The target, a DUF6036 domain-containing protein from Pseudomonadota: MNLNALFALLDEARRLSGHLDFVVIGSLSILGLAEHFNVPAGMTLSNDLDCYTRDDPRRIFDVLAALGENSAYHQKSGYYLDGVRPGLASLPSGWEQRLIKVERSGLRAWFLDPNDAALSKYARGERRDQRWIRAGIEAGVVSLAMVKSRFGSTNFLDDDERDQARQRVDADQAWIDGATGSSQEPESS

The starting design, a 64-residue minibinder: MREKLKLFFKLMQLAEDIIESEDNDEELAEEIFDAAFGLFPRQDAGKFYIAFNTGKYQEELDKQ

Folding the sequences together gives this model.
């Protein structure tokens, strides 16, 4: 999905809900960068838009019959809206202040910062999440240093989710170190 | 502009050094990353951040 398709879908959601502001999470949150940066195509392969209405999040569920999976819109366009409840994603403190705004014709999409989105994906830990994160690291839009700096404030579901997310961050650090031939000389005095 | 961009890259490197240190003060590193991003409008900070992460920060300095 590209920004044009995303805004076409959100425009329908605006028309049906009367809301002008939408928070975009999940893999398509990376489209917040697409006006100014070449986003890897592998990061935007999703046909489902994970979002909610910013001012009253539950209003996103009011439009799913028209715009959701298996709707007429989905059958016609190939894209669909997947309404999400805010607070279910594991996100670091400050994520709301880091939202990336893209505005078209008075309609505003608010996208997760890529490093905040990466933390929620480390918490879920699916193979497609790993691929998305590694594509983001290779493109320079995700930084493990920045992810690690936000790890302690992330609202993981429980200690098991936190421990698994930590293991996945460590695995990606090892992958980076092996790919770059990282040389860390302890030369300080 | 060039001096402010040098400061951006120095802050990015400082925060990375903190994360890689044994003490690993995550909150301080986060504050420093946020301060670096505050030096520029979001679009410009994003460009310089990507240049830092891909090792292309000298090319950006030379453009200033």
């Amino acid at each position: 999905m590209n920004l044009n398709a995303l805004f076409a879908l959100l425009d329908e959601a605006r028309r049906l809900s009367g809301h002008l502001d939408f928070v975009v999470i999940g893999s398509l949150s990376i489209l917040g960068l697409a006006e100014h940066f070449n986003v890897p195509a592998g990061m935007t392969l999703s046909n489902d838009l994970d979002c909610y209405t910013r001012d009253d999040p539950r209003r996103i569920f009011d439009v799913l019959a028209a715009l959701g999976e298996n709707s007429a819109y989905h059958q016609k366009s190939g894209y669909y809206l997947d309404g999400v409840r805010p607070g279910l994603a594991s996100l670091p403190s400050g994520w709301e202040q880091r939202l990336i705004k893209v505005e078209r014709s008075g309609l505003r999409a608010w996208f997760l910062d890529p490093n905040d989105a990466a933390l929620s994906k480390y918490a879920r830990g699916e193979r497609r999440d790993q691929r998305w994160i590694r594509a983001g690291i290779e493109a320079g839009v995700v930084s493990l240093a920045m992810v690690k700096s936000r790890f302690g404030s992330t609202n993981f579901l429980d200690d098991d989710e936190r421990d698994q997310a930590r293991q996945r961050v460590d695995a990606d650090q090892a992958w980076i170190d092996g790919a770059t031939g990282s040389s860390q000389e302890p030369e300080s005095s | 502009m060039r001096e402010k961009l040098k400061l951006f890259f120095k802050l990015m490197q400082l925060a990375e050094d903190i994360i890689e240190s044994e003490d690993n003060d995550e909150e301080l590193a986060e504050e420093i990353f946020d301060a670096a991003f505050g030096l520029f409008p979001r679009q410009d900070a994003g460009k310089f951040y990507i240049a830092f992460n891909t090792g292309k920060y000298q090319e950006e300095l030379d453009k200033q």

The binder's first two helices lie against the target helix bearing Ala145, Met146, Lys148 and Ser149. Its third helix reaches the target's His36, Phe37, Ile100 and the loop from Gly140 to Ser143. Every structure and outcome here is computed, and nothing was measured. Each variant is compared with the baseline, meaning the best design so far, and mutations are always in the binder.

With Phe33Met and Gln43His, predicted binding deteriorates sharply. Phe33 rests on the target's Ala145, Met146 and Ser149, and Gln43 hydrogen-bonds to its His36. The variant has no reliable docked structure, so I can't say which change matters.

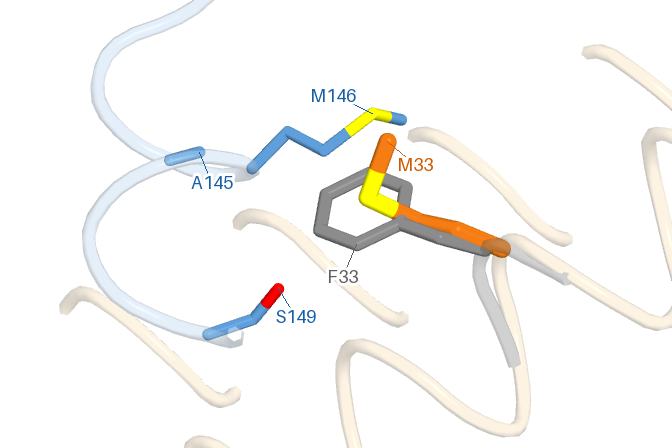
Phe33Met, overlaid on the baseline pose near the target's Ala145, Met146 and Ser149, with the old side chain gray, the new one orange and target residues blue. Throughout, dashed lines are the polar contacts of just the one model drawn; the text follows the consensus of the predictions, so the two can differ.

My read on Glu20Tyr, Glu30Arg and Gln43Tyr is a large gain in predicted affinity. Tyr20 adds packing and a hydrogen bond with the target's Gln173. Arg30 gives up a salt bridge to the target's Arg98 but reaches its Arg150, while Tyr43 trades the hydrogen bond to the target's His36 for packing that extends to Ile100. The rings plausibly bury more surface, though the credit is shared. This becomes the baseline.

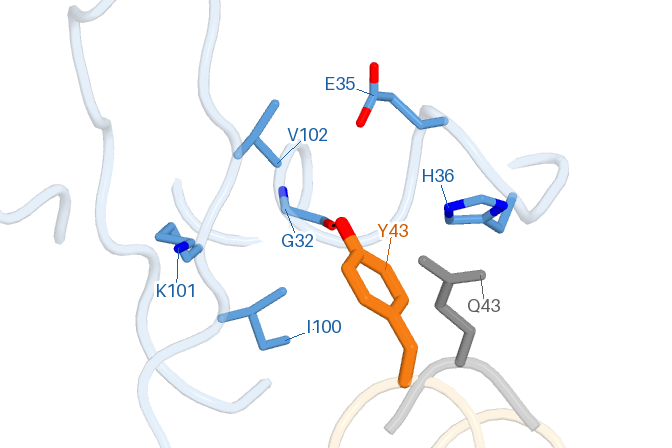
Gln43Tyr beside the target's Gly32, His36 and Ile100.

When Glu16Asp and Gly38Ala are modeled, the complex is stabilized, and both carry forward. The contacts don't explain it: Asp16 mostly withdraws from the target's Ala145, and position 38 has no consistent partner either way. Alanine may simply stabilize the helix better than glycine.

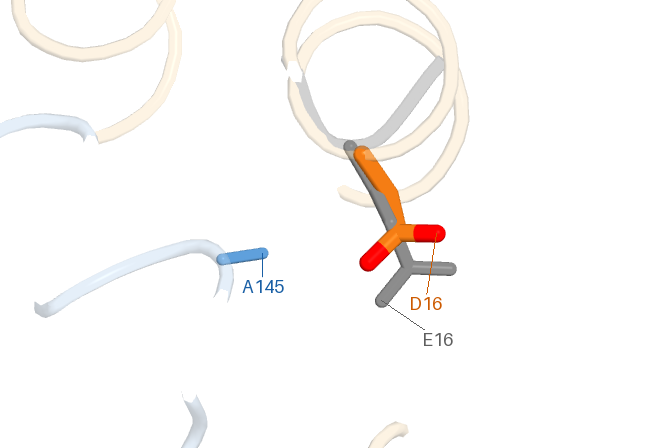
Glu16Asp beside the target's Ala145.

The Asp16Ala, Tyr49Glu, Ile50Asn variant is predicted to bind worse, so it's dropped. Position 16 remains marginal. Glu49 keeps the hydrogen bond to the target's Asn115 but loses Ser143 and Met146. Asn50 exchanges packing on the target's Val141 for backbone hydrogen bonds to Ala139 and Gly140, which may be poor compensation for lost nonpolar contact.

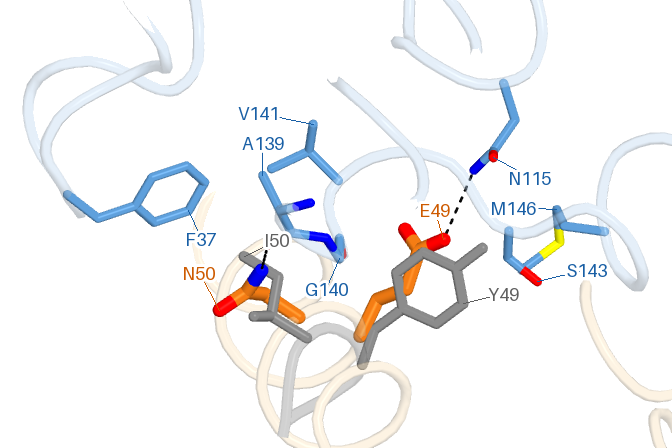
Tyr49Glu and Ile50Asn near the target's Asn115, Val141 and Met146.

Lys47Val with Ile50Lys classifies as strongly affinity-reducing in the prediction. Both original residues lean on the target's Phe37, and Ile50 also covers its Val141. No dependable pose emerges, but a charge on that greasy patch could be costly.

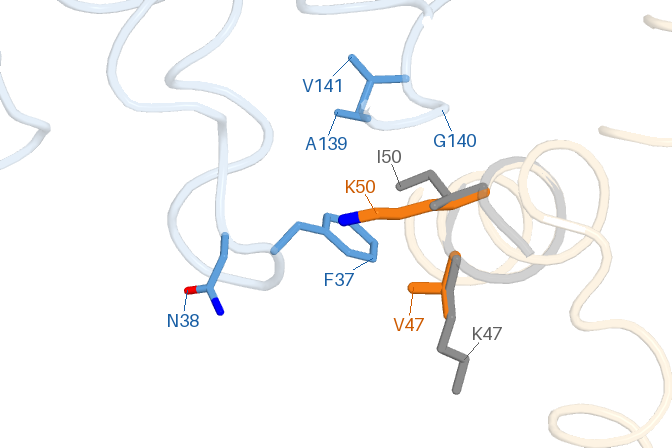
Ile50Lys and Lys47Val, overlaid on the baseline pose near the target's Phe37 and Val141.

Modeling Arg30Glu with Tyr43Glu appears to impair binding severely. Glu30 restores the salt bridge to the target's Arg98. Glu43 hydrogen-bonds to the target's His36 but loses the tyrosine's contacts with Ile100 and the Gly32 backbone. A new salt bridge is no guarantee of a better design.

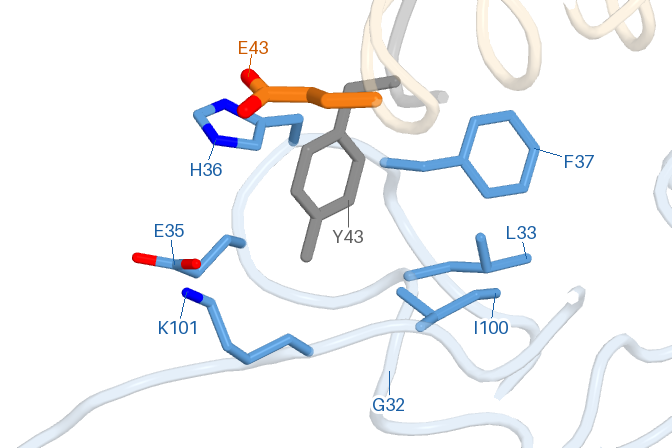
Tyr43Glu near the target's Gly32, His36 and Ile100.

For Ile19Glu, Tyr20Trp and Tyr43Asn, computed binding falls steeply, with no trustworthy pose to inspect. Ile19 normally nestles against the target's Ala145, Lys148 and Ser149, where a carboxylate may be hard to bury. Both tyrosine contacts are altered too, so the cause stays open.

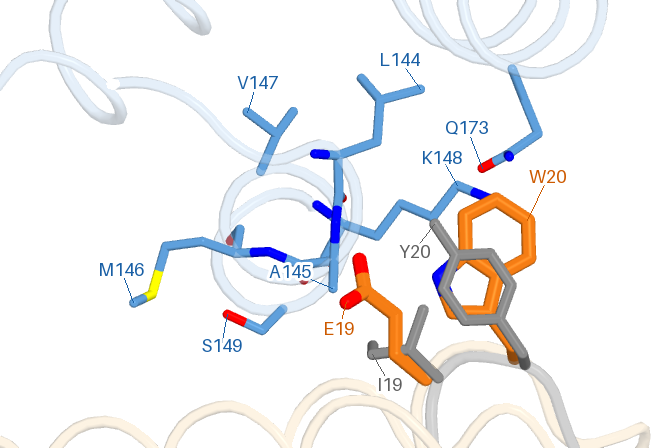
Tyr20Trp and Ile19Glu, overlaid on the baseline pose near the target's Ala145, Lys148 and Gln173.

I read Phe33Ile, Arg42Lys and Lys47Arg as a large predicted loss, and the docking is uncertain. The swaps look conservative, but isoleucine lacks the ring that covers the target's Met146, and lysine may not reproduce Arg42's salt bridge to its Asp113. Position 47's fit against the target's Phe37 could also change.

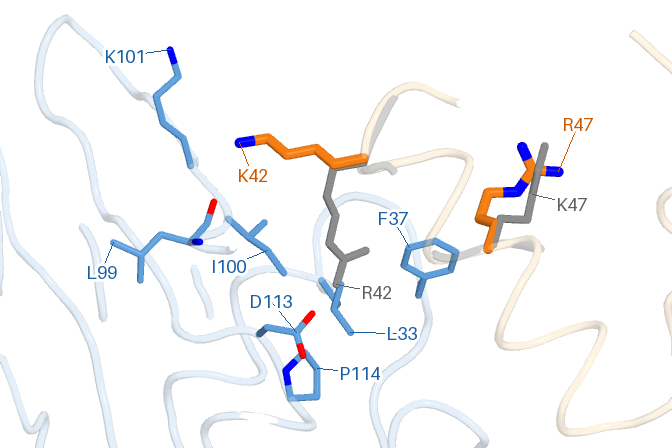
Arg42Lys and Lys47Arg, overlaid on the baseline pose near the target's Phe37, Ile100 and Asp113.

With Tyr43Glu and Gly46Leu, the modeled complex is greatly destabilized. The binder adopts a different pose, with both new side chains on the target's His36. Position 43 loses the target's Gly32 and Ile100, so acid there may again be a poor match.

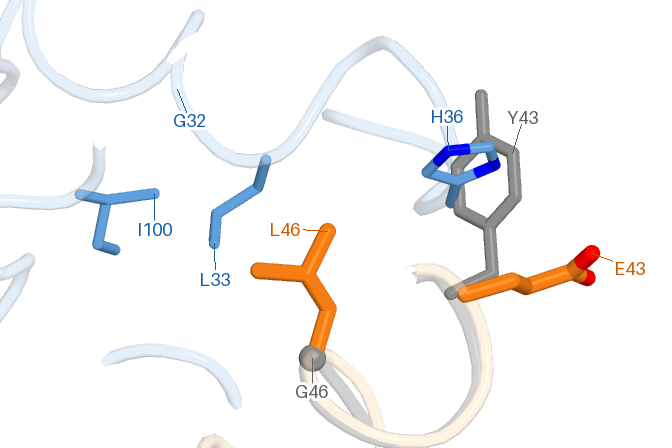
Tyr43Glu and Gly46Leu near the target's His36 and Ile100, with the old binder overlaid on the new pose.

The Tyr20Gln, Tyr49Ile variant is expected to bind far worse. Gln20 lets go of the target's Gln173. Ile49 still touches the target's Met146 but has no hydroxyl for Asn115 and Ser143. Each tyrosine combines packing with hydrogen bonding, which neither replacement manages.

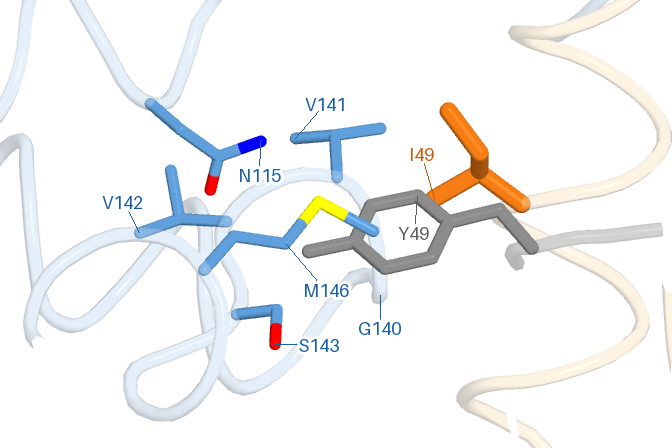
Tyr49Ile near the target's Asn115, Ser143 and Met146.

Ala29Tyr with Arg30Gln rates as heavily affinity-reducing in the model and yields no convincing pose. Ala29 only grazes the target's Ser149, so a ring might crowd that spot, while glutamine may not match Arg30's reach across Ser149 and Arg150.

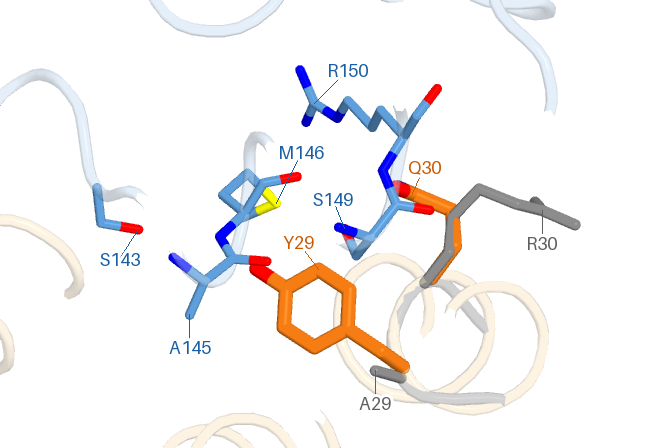
Arg30Gln and Ala29Tyr, overlaid on the baseline pose near the target's Ser149 and Arg150.

Asp16Lys with Gly46Leu appears to enhance modeled binding, giving a new baseline. Lys16 regains contact with the target's Ala145. Where glycine hardly reached the target's Phe37, Leu46 now meets Leu33, Phe37 and Ile100, plausibly filling a hydrophobic gap. The same leucine sat differently alongside Glu43, so its value seems to depend on its neighbors.

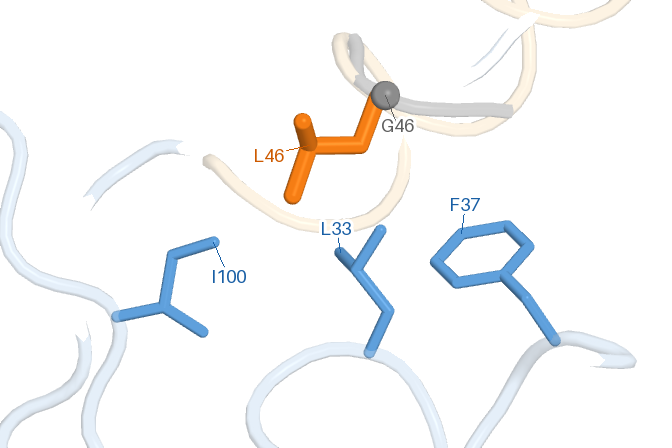
Gly46Leu beside the target's Leu33, Phe37 and Ile100.

With Lys16Met and Tyr43Val, predicted binding is essentially unchanged, and the baseline stays. Met16 touches the target's Ala145 as lysine does. Val43 keeps only the target's His36, losing Phe37, Ile100 and backbone hydrogen bonds to Gly32 and Lys101. Perhaps Leu46 now covers enough of that patch.

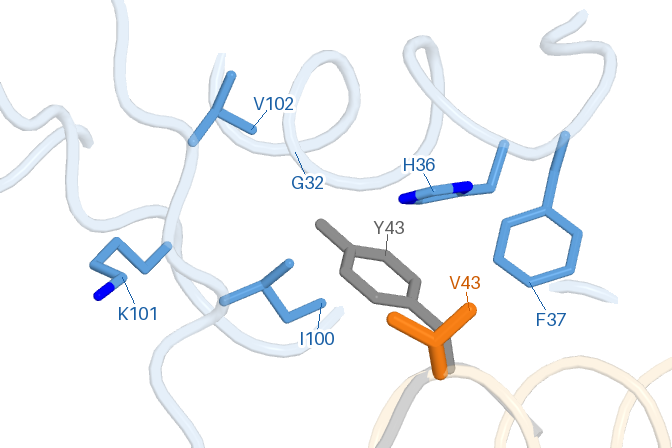
Tyr43Val near the target's His36, Phe37 and Ile100.

My read on Lys47Phe, Tyr49Met and Asn53His is a loss in predicted affinity. Phe47 retains contact with the target's Phe37, and His53 moves from the target's Gly140 to Ser143. Met49 packs against the target's Val141 and Met146 but makes none of the tyrosine's hydrogen bonds, a plausible cost.

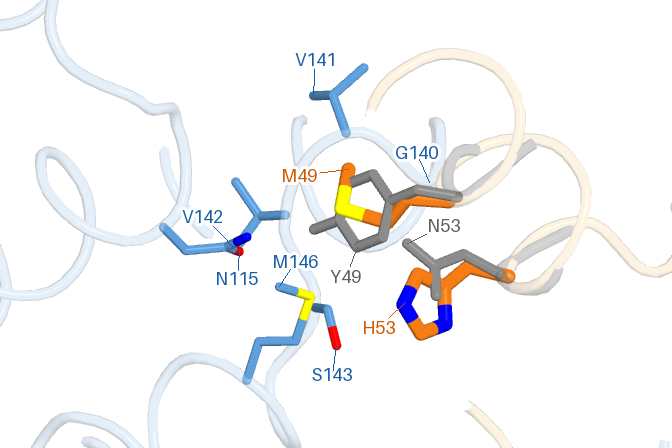
Tyr49Met and Asn53His near the target's Asn115, Gly140 and Ser143.

When Glu26Gly and Tyr43Met are modeled, the complex is about as stable, so neither is adopted. Gly26 gives up the target's Lys148, the Gly152 backbone and a salt bridge to Arg166, while Met43 holds only its His36. The contacts don't explain such tolerance, though exposed salt bridges often contribute little.

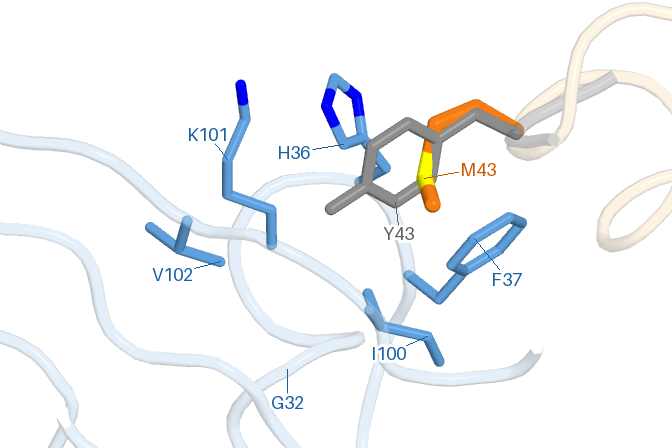
Tyr43Met near the target's Gly32, His36 and Ile100.

The Met12Ser, Ile19Val, Tyr49Leu variant is predicted to bind worse. Position 12 loses only a faint touch on the target's Met146, and Val19 keeps all of isoleucine's partners. Leu49 retains just Met146 on the target, so I suspect the missing hydrogen bonds to Asn115 and the loop backbone.

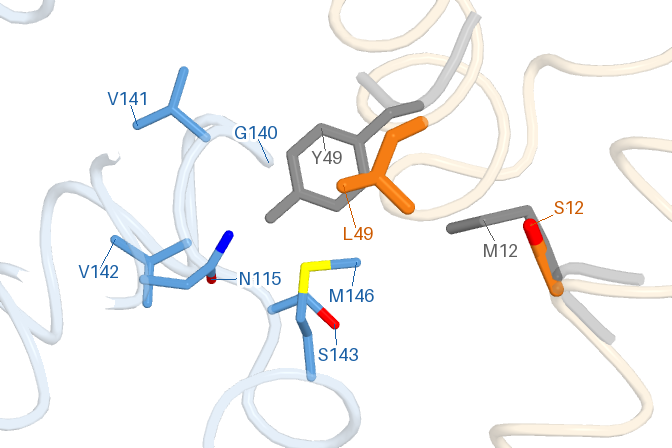
Tyr49Leu and Met12Ser near the target's Asn115, Ser143 and Met146.

Ala29Leu with Arg30Thr comes out strongly affinity-reducing in the prediction. Leu29 presses on the target's Ser149 as Thr30 pulls away. The binder's Lys16, Ile19 and Glu26 each lose a contact with that target helix, suggesting that the pair disturbs how the helices sit together.

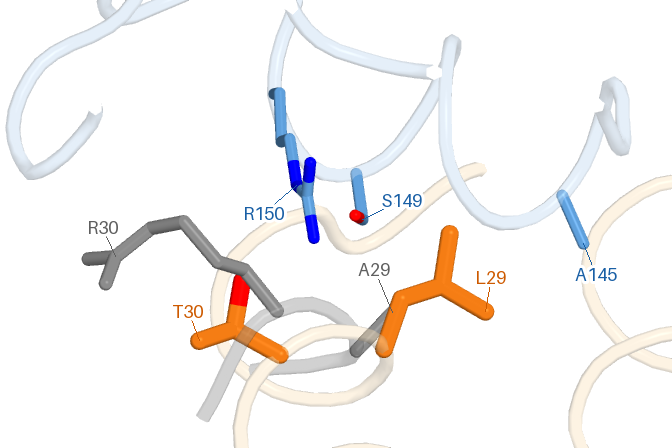
Ala29Leu and Arg30Thr near the target's Ala145, Ser149 and Arg150.

Met12Asn, Tyr20His and Ile50Pro appear to impair modeled binding badly. Position 12 stays peripheral, His20 scarcely reaches the target's Gln173, and Pro50 keeps the target's Phe37 but loses Gly140 and Val141. Proline may also distort the third helix, where Tyr43 sheds several contacts.

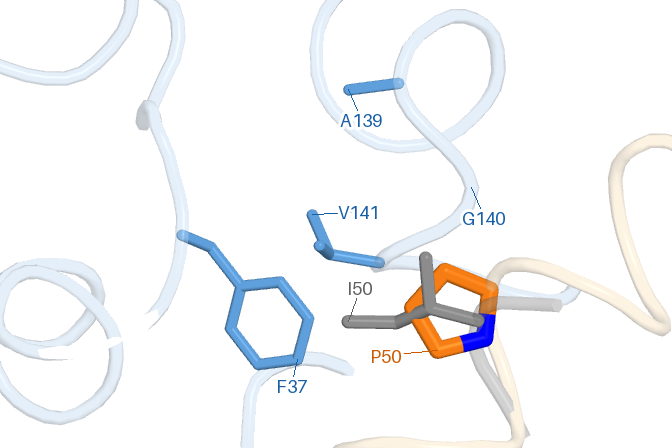
Ile50Pro near the target's Phe37, Gly140 and Val141.

The best design overall carries Glu16Lys, Glu20Tyr, Glu30Arg, Gly38Ala, Gln43Tyr and Gly46Leu. It is predicted to bind far better than the start, with a confidently modeled interface: MREKLKLFFKLMQLAKDIIYSEDNDEELAREIFDAAFALFPRYDALKFYIAFNTGKYQEELDKQ

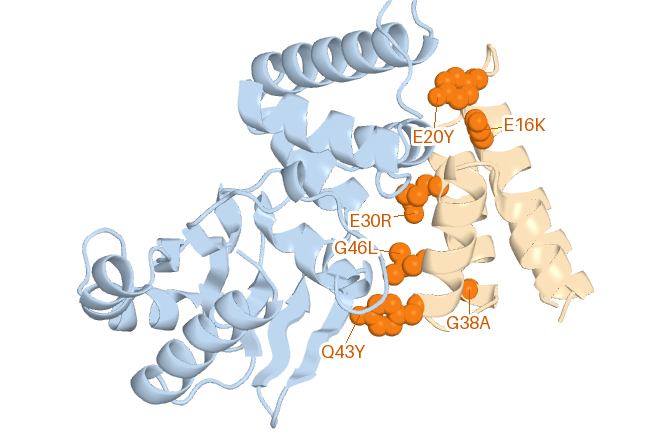
The final complex, with the target pale blue, the binder pale orange and side chains that differ from the start as orange spheres.

Since mutations always came in groups, what this target wants from any one position is an inference. Along the target's Ala145 to Ser149, the predictions favor nonpolar packing from the binder's Ile19, Phe33 and Phe37, with a small residue at 29 and arginine at 30. They favor hydrophobic Leu46 and Ile50 over the target's Leu33, Phe37, Ile100 and Val141, and retaining Arg42 opposite its Asp113.

Tyrosine is favored at binder positions 20 and 49, where it both packs and hydrogen-bonds; every variant replacing either has weaker predicted binding. Positions 16 and 26 look forgiving, and with Leu46 present, 43 accepts tyrosine, valine or methionine. The predictions argue against acid at 19 or 43, bulk at 29, loss of the ring at 33, and polar residues or proline at 50.